Nanobody design against a helical surface of a viral cathepsin

The site on this viral cathepsin from Papilionoidea posed a problem of mixed chemistry. Its largely helical surface ran from a cluster of acidic side chains to a stretch bearing glutamine, lysine and histidine, with few hydrophobic residues to bury. A binder had to complement both regions while replacing the water around their polar groups. All structures and outcomes here came from computation, and none was measured.

The target sequence, possibly a single domain, was: MATSASELKRPFYDVNDAEALFEKFVKDFNKSYKDDADREKHYQAFIKSLHTINELNSRGGSATYGINQFADYTEDEHICCCMNKRSKC

The starting nanobody was: QVQLVESGGGLVQPGRSLRLSCAASGYAIHEYTTAWYRQAPGKQRELVASIRISGKTIYADSVKGRFTISRDNGKNTVYLQMNSLKPEDTAVYYCNVGRNDYWGQGTQVTVSS

Folding the sequences together gives this model.
């Protein structure tokens, strides 16, 4: 008997799919980047976020983690976001 | 345990070439995106080149046409071939794996006449 109706979808993001996942993320969240290097820097941040999400979801807690608007944020951008100091970045 | 060792830097005259190496251990380089970054004194670390799992390469505008990133899976090593070097390429060069925040000691490249 299939039990899919109530199965909570805890995403697992295969990094081999990261390029396609990133393209969808960019479209879904209307991202724009300054140039190729900026896009690639954010792509690398996005990959790190995928690994973090997979790790957190593997721990089995009550929370479910997934790609959100901050998935491409670099360390510098997290600092600016957390401190509400975007004008200083 | 993941380790990255950068090498190949040095002092060279403008217009010359250098090849940097990033030797990896503890993982297979073809399973991850690898990038070269550089940091000049007083500046933020900037992306120079990246090679994705798919083999796709990406370059900063300032190095396009002069630098080539490549990998040798048999030696588990990523390379940065730097041609037509300019004084503004002077920096410490770091390789980085997109999976984590491991950064080596870096290798100094100095371009001066």
């Amino acid at each position: 008997m299939a039990t899919s109706a109530s199965e909570l979808k805890r995403p697992f993001y295969d990094v081999n799919d990261a390029e396609a996942l990133f393209e969808k993320f960019v479209k879904d969240f209307n991202k724009s980047y300054k140039d190729d290097a900026d896009r690639e820097k954010h792509y690398q941040a996005f990959i790190k976020s995928l690994h973090t999400i997979n790790e957190l979801n593997s721990r089995g807690g009550s929370a479910t983690y997934g790609i959100n608007q901050f998935a491409d944020y670099t360390e510098d951008e997290h600092i600016c976001c957390c401190m509400n100091k975007r004008s200083k970045c | 345990q993941v380790q990255l060792v950068e090498s190949g830097g040095g002092l060279v005259q403008p217009g010359r070439s250098l090849r940097l190496s990033c030797a990896a251990s503890g993982y297979a380089i073809h399973e991850y995106t690898t990038a070269w970054y550089r940091q000049a004194p007083g500046k933020q670390r900037e992306l120079v080149a990246s090679i994705r799992i798919s083999g796709k390469t990406i370059y900063a505008d300032s190095v396009k046409g002069r630098f080539t990133i490549s990998r040798d899976n048999g030696k588990n090593t990523v390379y940065l071939q730097m041609n037509s070097l300019k004084p503004e390429d002077t920096a410490v060069y770091y390789c980085n794996v997109g999976r984590n925040d491991y950064w080596g000691q870096g290798t100094q490249v100095t371009v001066s006449s």

Numbering is sequential along each chain, without an antibody scheme. At the start, the binder's CDR2 faced the acids, with Arg52 bridging target Glu19 and Glu40, while its CDR3 reached target Lys48 and His51. Each trial was built on the current lead and compared with it.

The first trial changed binder Asn100 to Pro in CDR3, and predicted affinity improved. The asparagine had only grazed target Lys48, whereas proline packed against target His51. Binder Asn96 and the Gly98 backbone gained hydrogen bonds to target Lys48 and His51, respectively, and binder Tyr37 gained packing on target Gln44. Proline restricts the backbone and may have steadied a useful loop shape. This became the current lead.

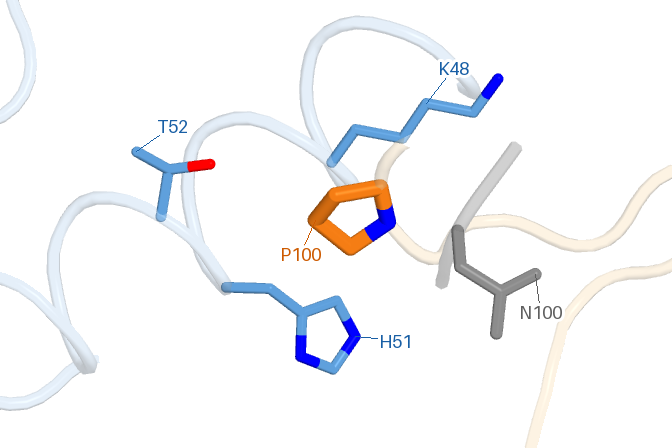
Asn100 to Pro near target Lys48, His51 and Thr52, with the old side chain gray, the new one orange and target residues blue. The close-ups each come from a single predicted structure, whose polar contacts are dashed; the description keeps to bonds found in a majority of the models.

When binder Ser54 to Arg was applied in CDR2, predicted binding went down. Serine had hydrogen-bonded to target Glu19, but arginine formed no salt bridge in its place and merely brushed target Asn16. Binder Arg99 gained a hydrogen bond to target His51, while the gains at binder Tyr37, Asn96 and Gly98 vanished. Arginine was perhaps too long for this spot.

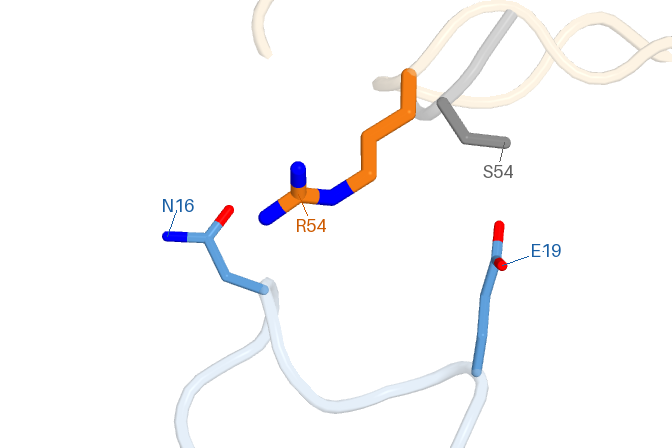
Ser54 to Arg, with target Asn16 and Glu19.

Binder Arg52 to Lys, Gly98 to Ser and Arg99 to Ser together, according to the model, greatly diminished binding. No reliable pose emerged. Arg52 had packed on target Glu19 and Tyr43 and bridged both glutamates, despite the like charge of target Arg39 nearby. Lysine keeps the charge but lacks the broad guanidinium group, a possible cause that could not be separated from the CDR3 edits.

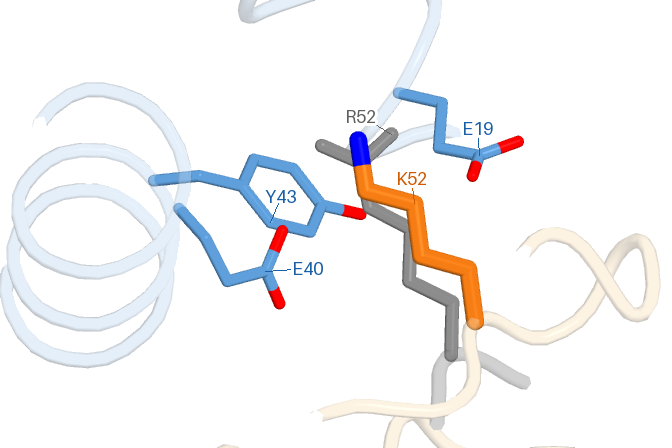
Arg52 to Lys, with target Glu19, Glu40 and Tyr43.

With Ser50 to His, Val97 to Tyr and Arg99 to Glu, the binder was expected to bind far less readily. It could not be placed with confidence. Binder Ser50 had packed against and hydrogen-bonded to target Glu40, while the other two barely met the target. Histidine may have crowded that contact, but the three effects were confounded.

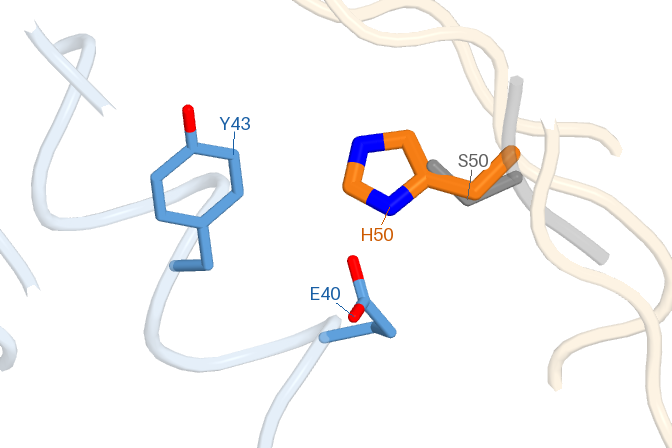
Ser50 to His, with target Glu40 and Tyr43.

Predicted binding under the CDR2 edits Ile53 to Trp and Ile58 to Asn was severely impaired. The pose became uncertain. Binder Ile53 had lightly touched target Val15 and Asn16, and binder Ile58 had packed on target Asp36 and Glu40. Either the added bulk or the lost nonpolar packing could have been responsible.

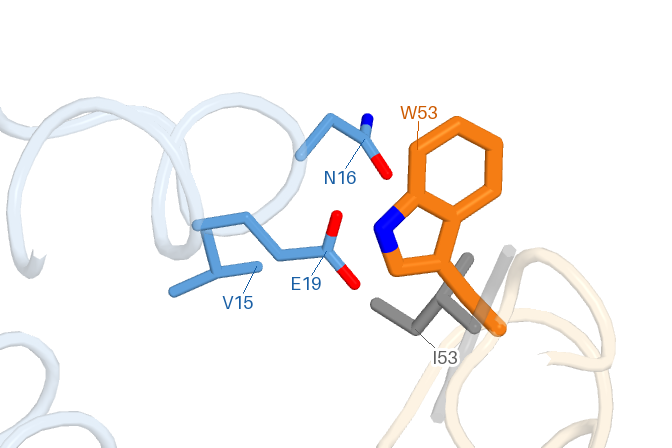
Ile53 to Trp laid onto the earlier pose, with target Val15, Asn16 and Glu19.

For binder Tyr32 to Leu in CDR1, the computed outcome was strongly negative. Tyrosine had packed on target His51, and the variant had no dependable pose. A flat aromatic ring plausibly suited the imidazole better than a branched chain, although tyrosine may also have supported its own loop.

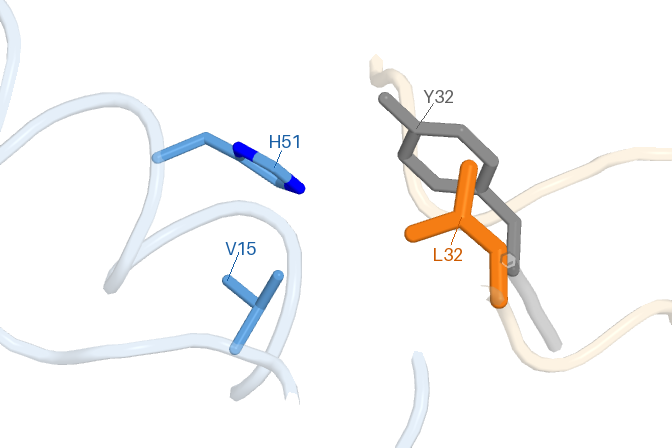
Tyr32 to Leu, with target Val15 and His51.

Binder Arg52 to Tyr brought a steep decline in predicted affinity. No trustworthy pose remained. Tyrosine can pack and donate a hydrogen bond, but a neutral ring could not reproduce the salt bridges to target Glu19 and Glu40, which probably explained the loss.

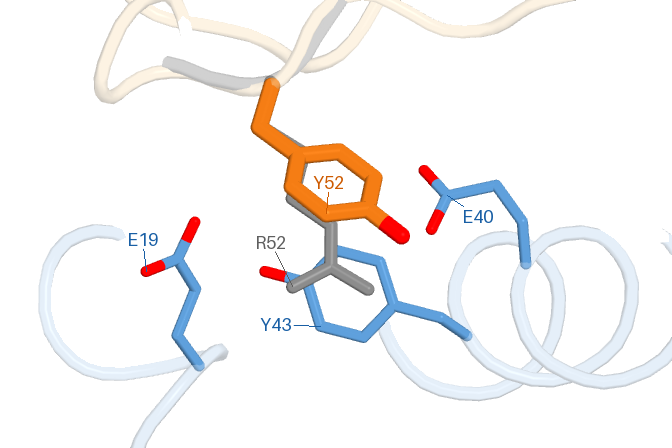
Arg52 to Tyr laid onto the earlier pose, with target Glu19, Glu40 and Tyr43.

When binder Ser54 to Glu was applied, modelled binding fell. Glutamate found no steady partner, and the pose shifted. Binder Tyr37 lost its hold on target Gln44 and binder Arg52 its packing on target Glu19, despite new contacts from binder Thr33, Lys56 and Arg99. Since long side chains of both charges had lost ground here, serine's short hydrogen bond to target Glu19 seemed to matter more than charge.

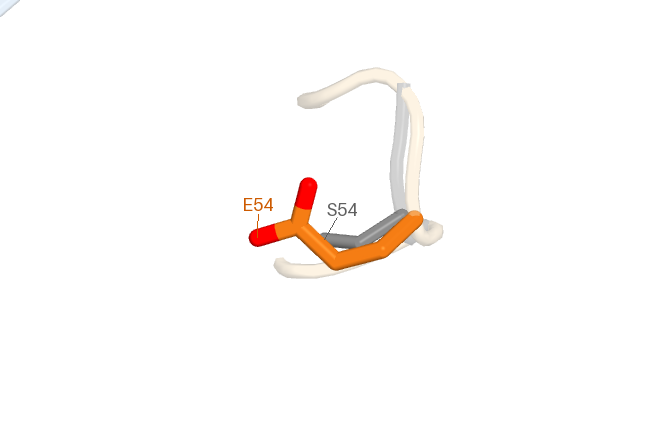
Ser54 to Glu, with the old binder laid onto the new pose and no target residue close enough to draw.

Binder Arg52 to Val, the model indicated, sharply weakened binding. The complex had no convincing arrangement. Valine offered neither the charge for the target's two glutamates nor the reach toward its Tyr43, consistent with a need for arginine.

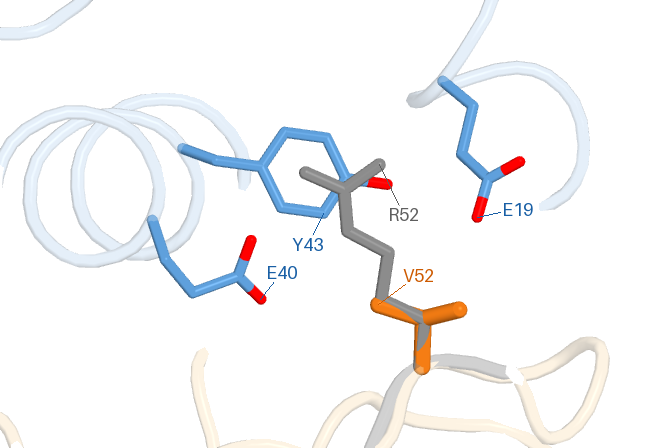
Arg52 to Val laid onto the earlier pose, with target Glu19, Glu40 and Tyr43.

Carrying Thr33 to Pro in CDR1, the binder was predicted to bind much less readily. Its placement was unresolved. Threonine had only skimmed target Glu40, Tyr43, Gln44 and Ile47, so direct contacts did not explain the size of the loss. Proline may have disturbed the backbone.

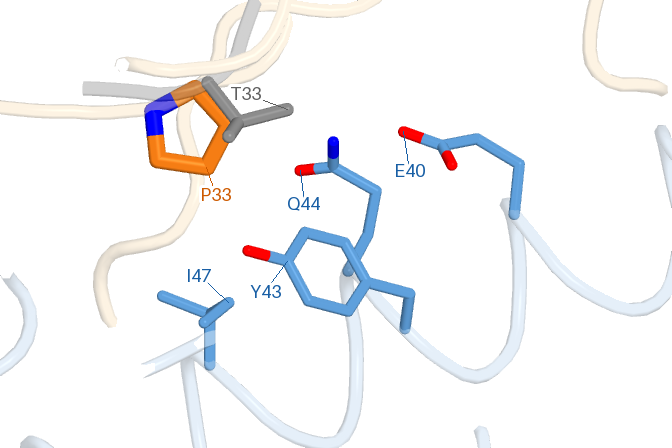
Thr33 to Pro, with target Glu40, Tyr43, Gln44 and Ile47.

Under the CDR3 edits Gly98 to Ala and Arg99 to Tyr, predicted binding improved. Alanine packed on target Gln44, in place of glycine's backbone bond to target His51. Tyrosine packed on target Lys48 and His51, which arginine had only grazed, and binder Asp101 added packing on that lysine. Binder Asn96 lost its hydrogen bond and Pro100 its packing. A neutral ring plausibly suited this basic patch better than another positive charge, though neither edit was tested alone. The pair joined the current lead.

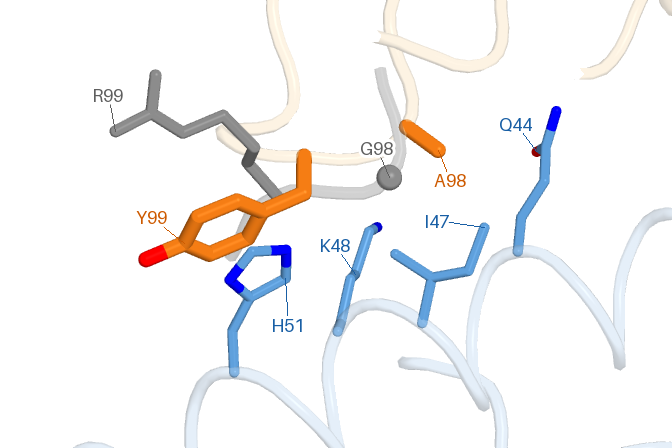
Gly98 to Ala and Arg99 to Tyr, with target Gln44, Ile47, Lys48 and His51.

For binder Ala98 to Gly, Tyr99 to Arg and Pro100 to Thr, the computed result was far below the current lead. Glycine no longer packed on target Gln44. Arginine still packed on target His51, but positions 99 and 101 both lost their packing on target Lys48, which threonine scarcely reached. Undoing the previous pair and removing the proline probably loosened the loop's fit.

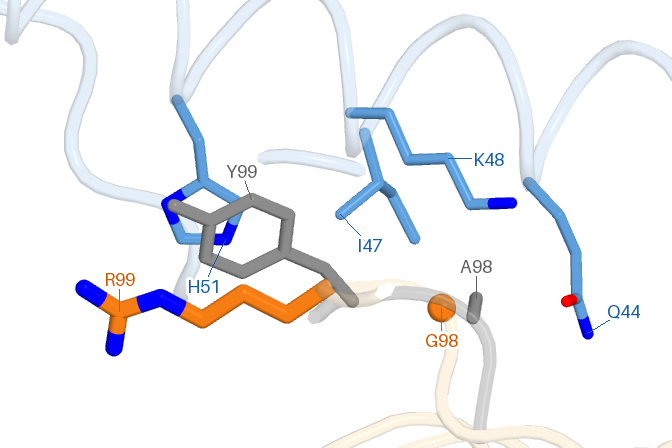
Tyr99 to Arg and Ala98 to Gly, with target Gln44, Ile47, Lys48 and His51.

Binder Ser50 to Ala produced a large drop in predicted affinity. No credible pose was found. The edit removed only a hydroxyl, which suggested that its hydrogen bond to target Glu40 was essential and that small size alone was insufficient.

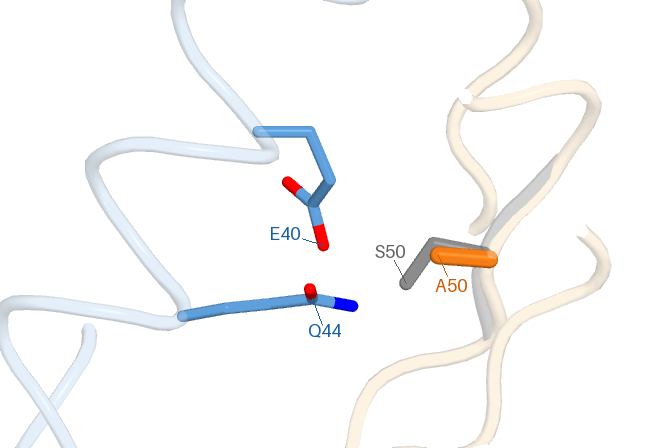
Ser50 to Ala laid onto the earlier pose, with target Glu40 and Gln44.

When binder Arg52 to Tyr was tried on the newer lead, predicted binding went far down. The pose was again uncertain. The remodelled CDR3 apparently could not compensate for removing the bridges to target Glu19 and Glu40.

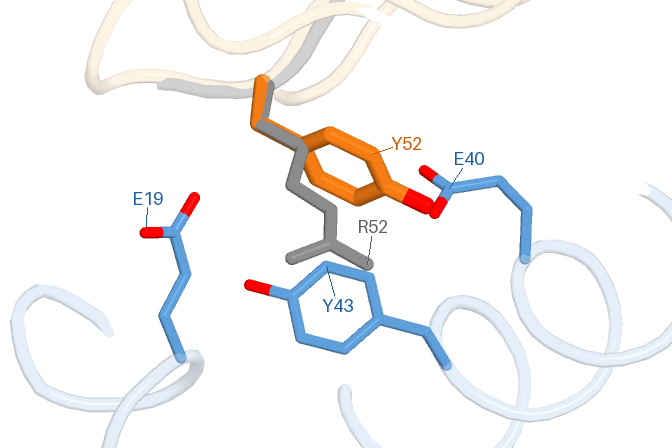
Arg52 to Tyr laid onto the preceding lead's pose, with target Glu19, Glu40 and Tyr43.

Binder Thr33 to Val, Ile58 to Val and Pro100 to Ser, in the model's estimate, greatly reduced binding. There was no reliable pose to inspect. The edits removed a hydroxyl, shortened the side chain packed on target Asp36 and Glu40, and freed the CDR3 backbone. Any of these might have contributed.

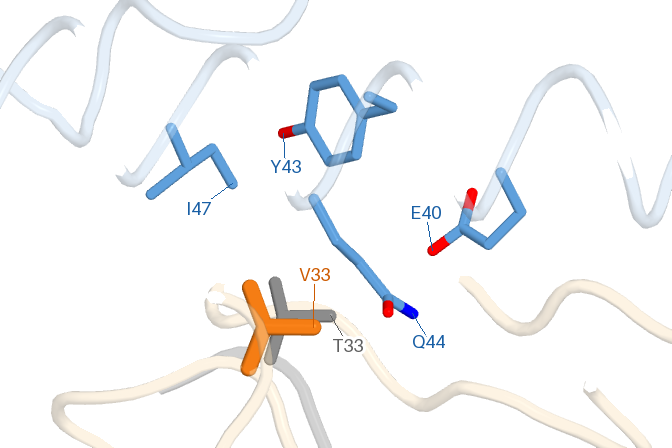
Thr33 to Val, with target Glu40, Tyr43, Gln44 and Ile47.

With Ala28 to Pro and Thr34 to Ile in CDR1, and Asp101 to Glu in CDR3, the binder was expected to bind more readily. Neither CDR1 position had steady target contact before or after. The longer glutamate kept the salt bridge to target Lys48 but gave up the packing, and binder Asn96 gained a hydrogen bond to target Gln44. These contacts did not reveal which edit helped, and all three were carried forward.

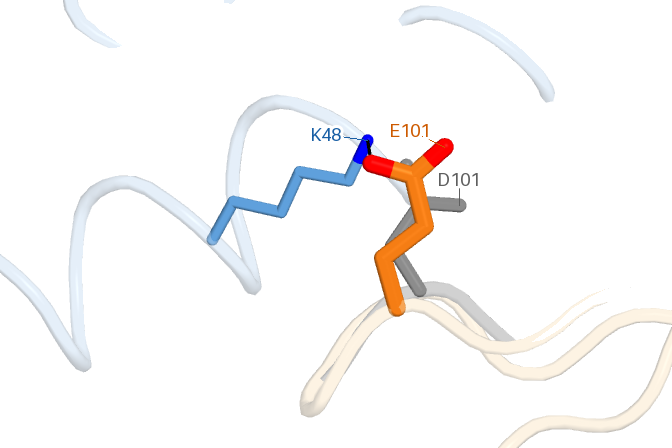
Asp101 to Glu, with target Lys48.

Predicted binding under binder Lys56 to His in CDR2 was essentially preserved. Lysine had barely reached target Glu19, whereas histidine hydrogen-bonded to it. The new bond may simply have offset the lost positive charge near an acid. The current lead kept lysine.

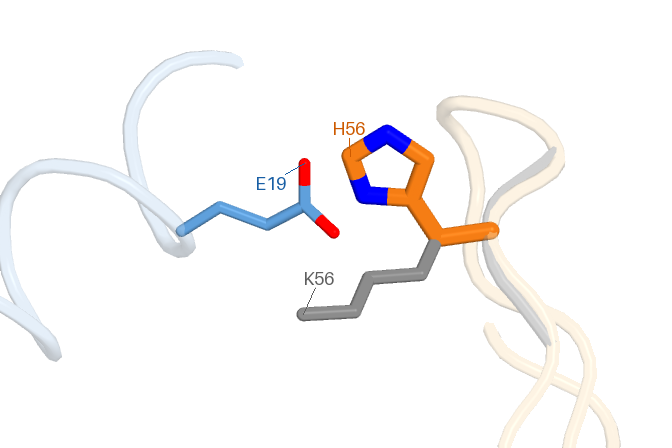
Lys56 to His, with target Glu19.

For binder Ser50 to Arg with Tyr99 to Glu, the computed outcome was heavily unfavorable. No pose was well supported. Both new charges looked complementary, but they replaced serine's close bond to target Glu40 and tyrosine's packing on target Lys48 and His51. Fit may have outweighed charge at either position.

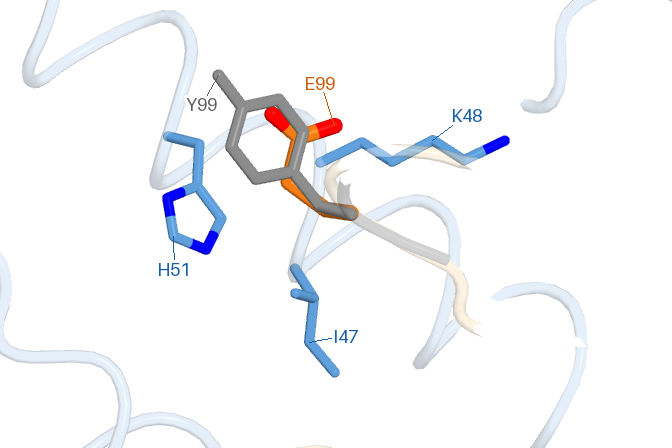
Tyr99 to Glu laid onto the earlier pose, with target Ile47, Lys48 and His51.

The best design carried Ala28 to Pro, Thr34 to Ile, Gly98 to Ala, Arg99 to Tyr, Asn100 to Pro and Asp101 to Glu. Its interface was confidently modelled, and its predicted binding far exceeded that of the start.

Its sequence was: QVQLVESGGGLVQPGRSLRLSCAASGYPIHEYTIAWYRQAPGKQRELVASIRISGKTIYADSVKGRFTISRDNGKNTVYLQMNSLKPEDTAVYYCNVAYPEYWGQGTQVTVSS

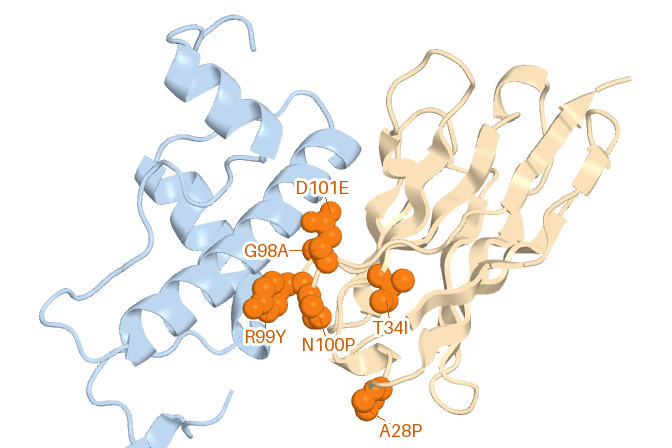
The final complex, with the target pale blue, the binder pale orange and side chains that differ from the start as orange spheres.

At the target's acidic end, the predictions favored binder Arg52 spanning Glu19 and Glu40, flanked by the small hydroxyls of binder Ser50 and Ser54. Binder Leu47 and Ile58 supplied packing around target Glu40, and binder Lys64 paired with target Asp36. Target Gln44 took hydrogen bonds from binder Tyr37 and Asn96 and packing from Ala98. Toward target Lys48 and His51, the favored binder had aromatic rings at 32 and 99, proline at 100 and an acid at 101, although the evidence for 98, 99 and 101 came from combined edits. The predictions argued against replacing binder Arg52, removing the hydroxyl at 50, putting long charged side chains at 54, or introducing leucine at 32 or proline at 33.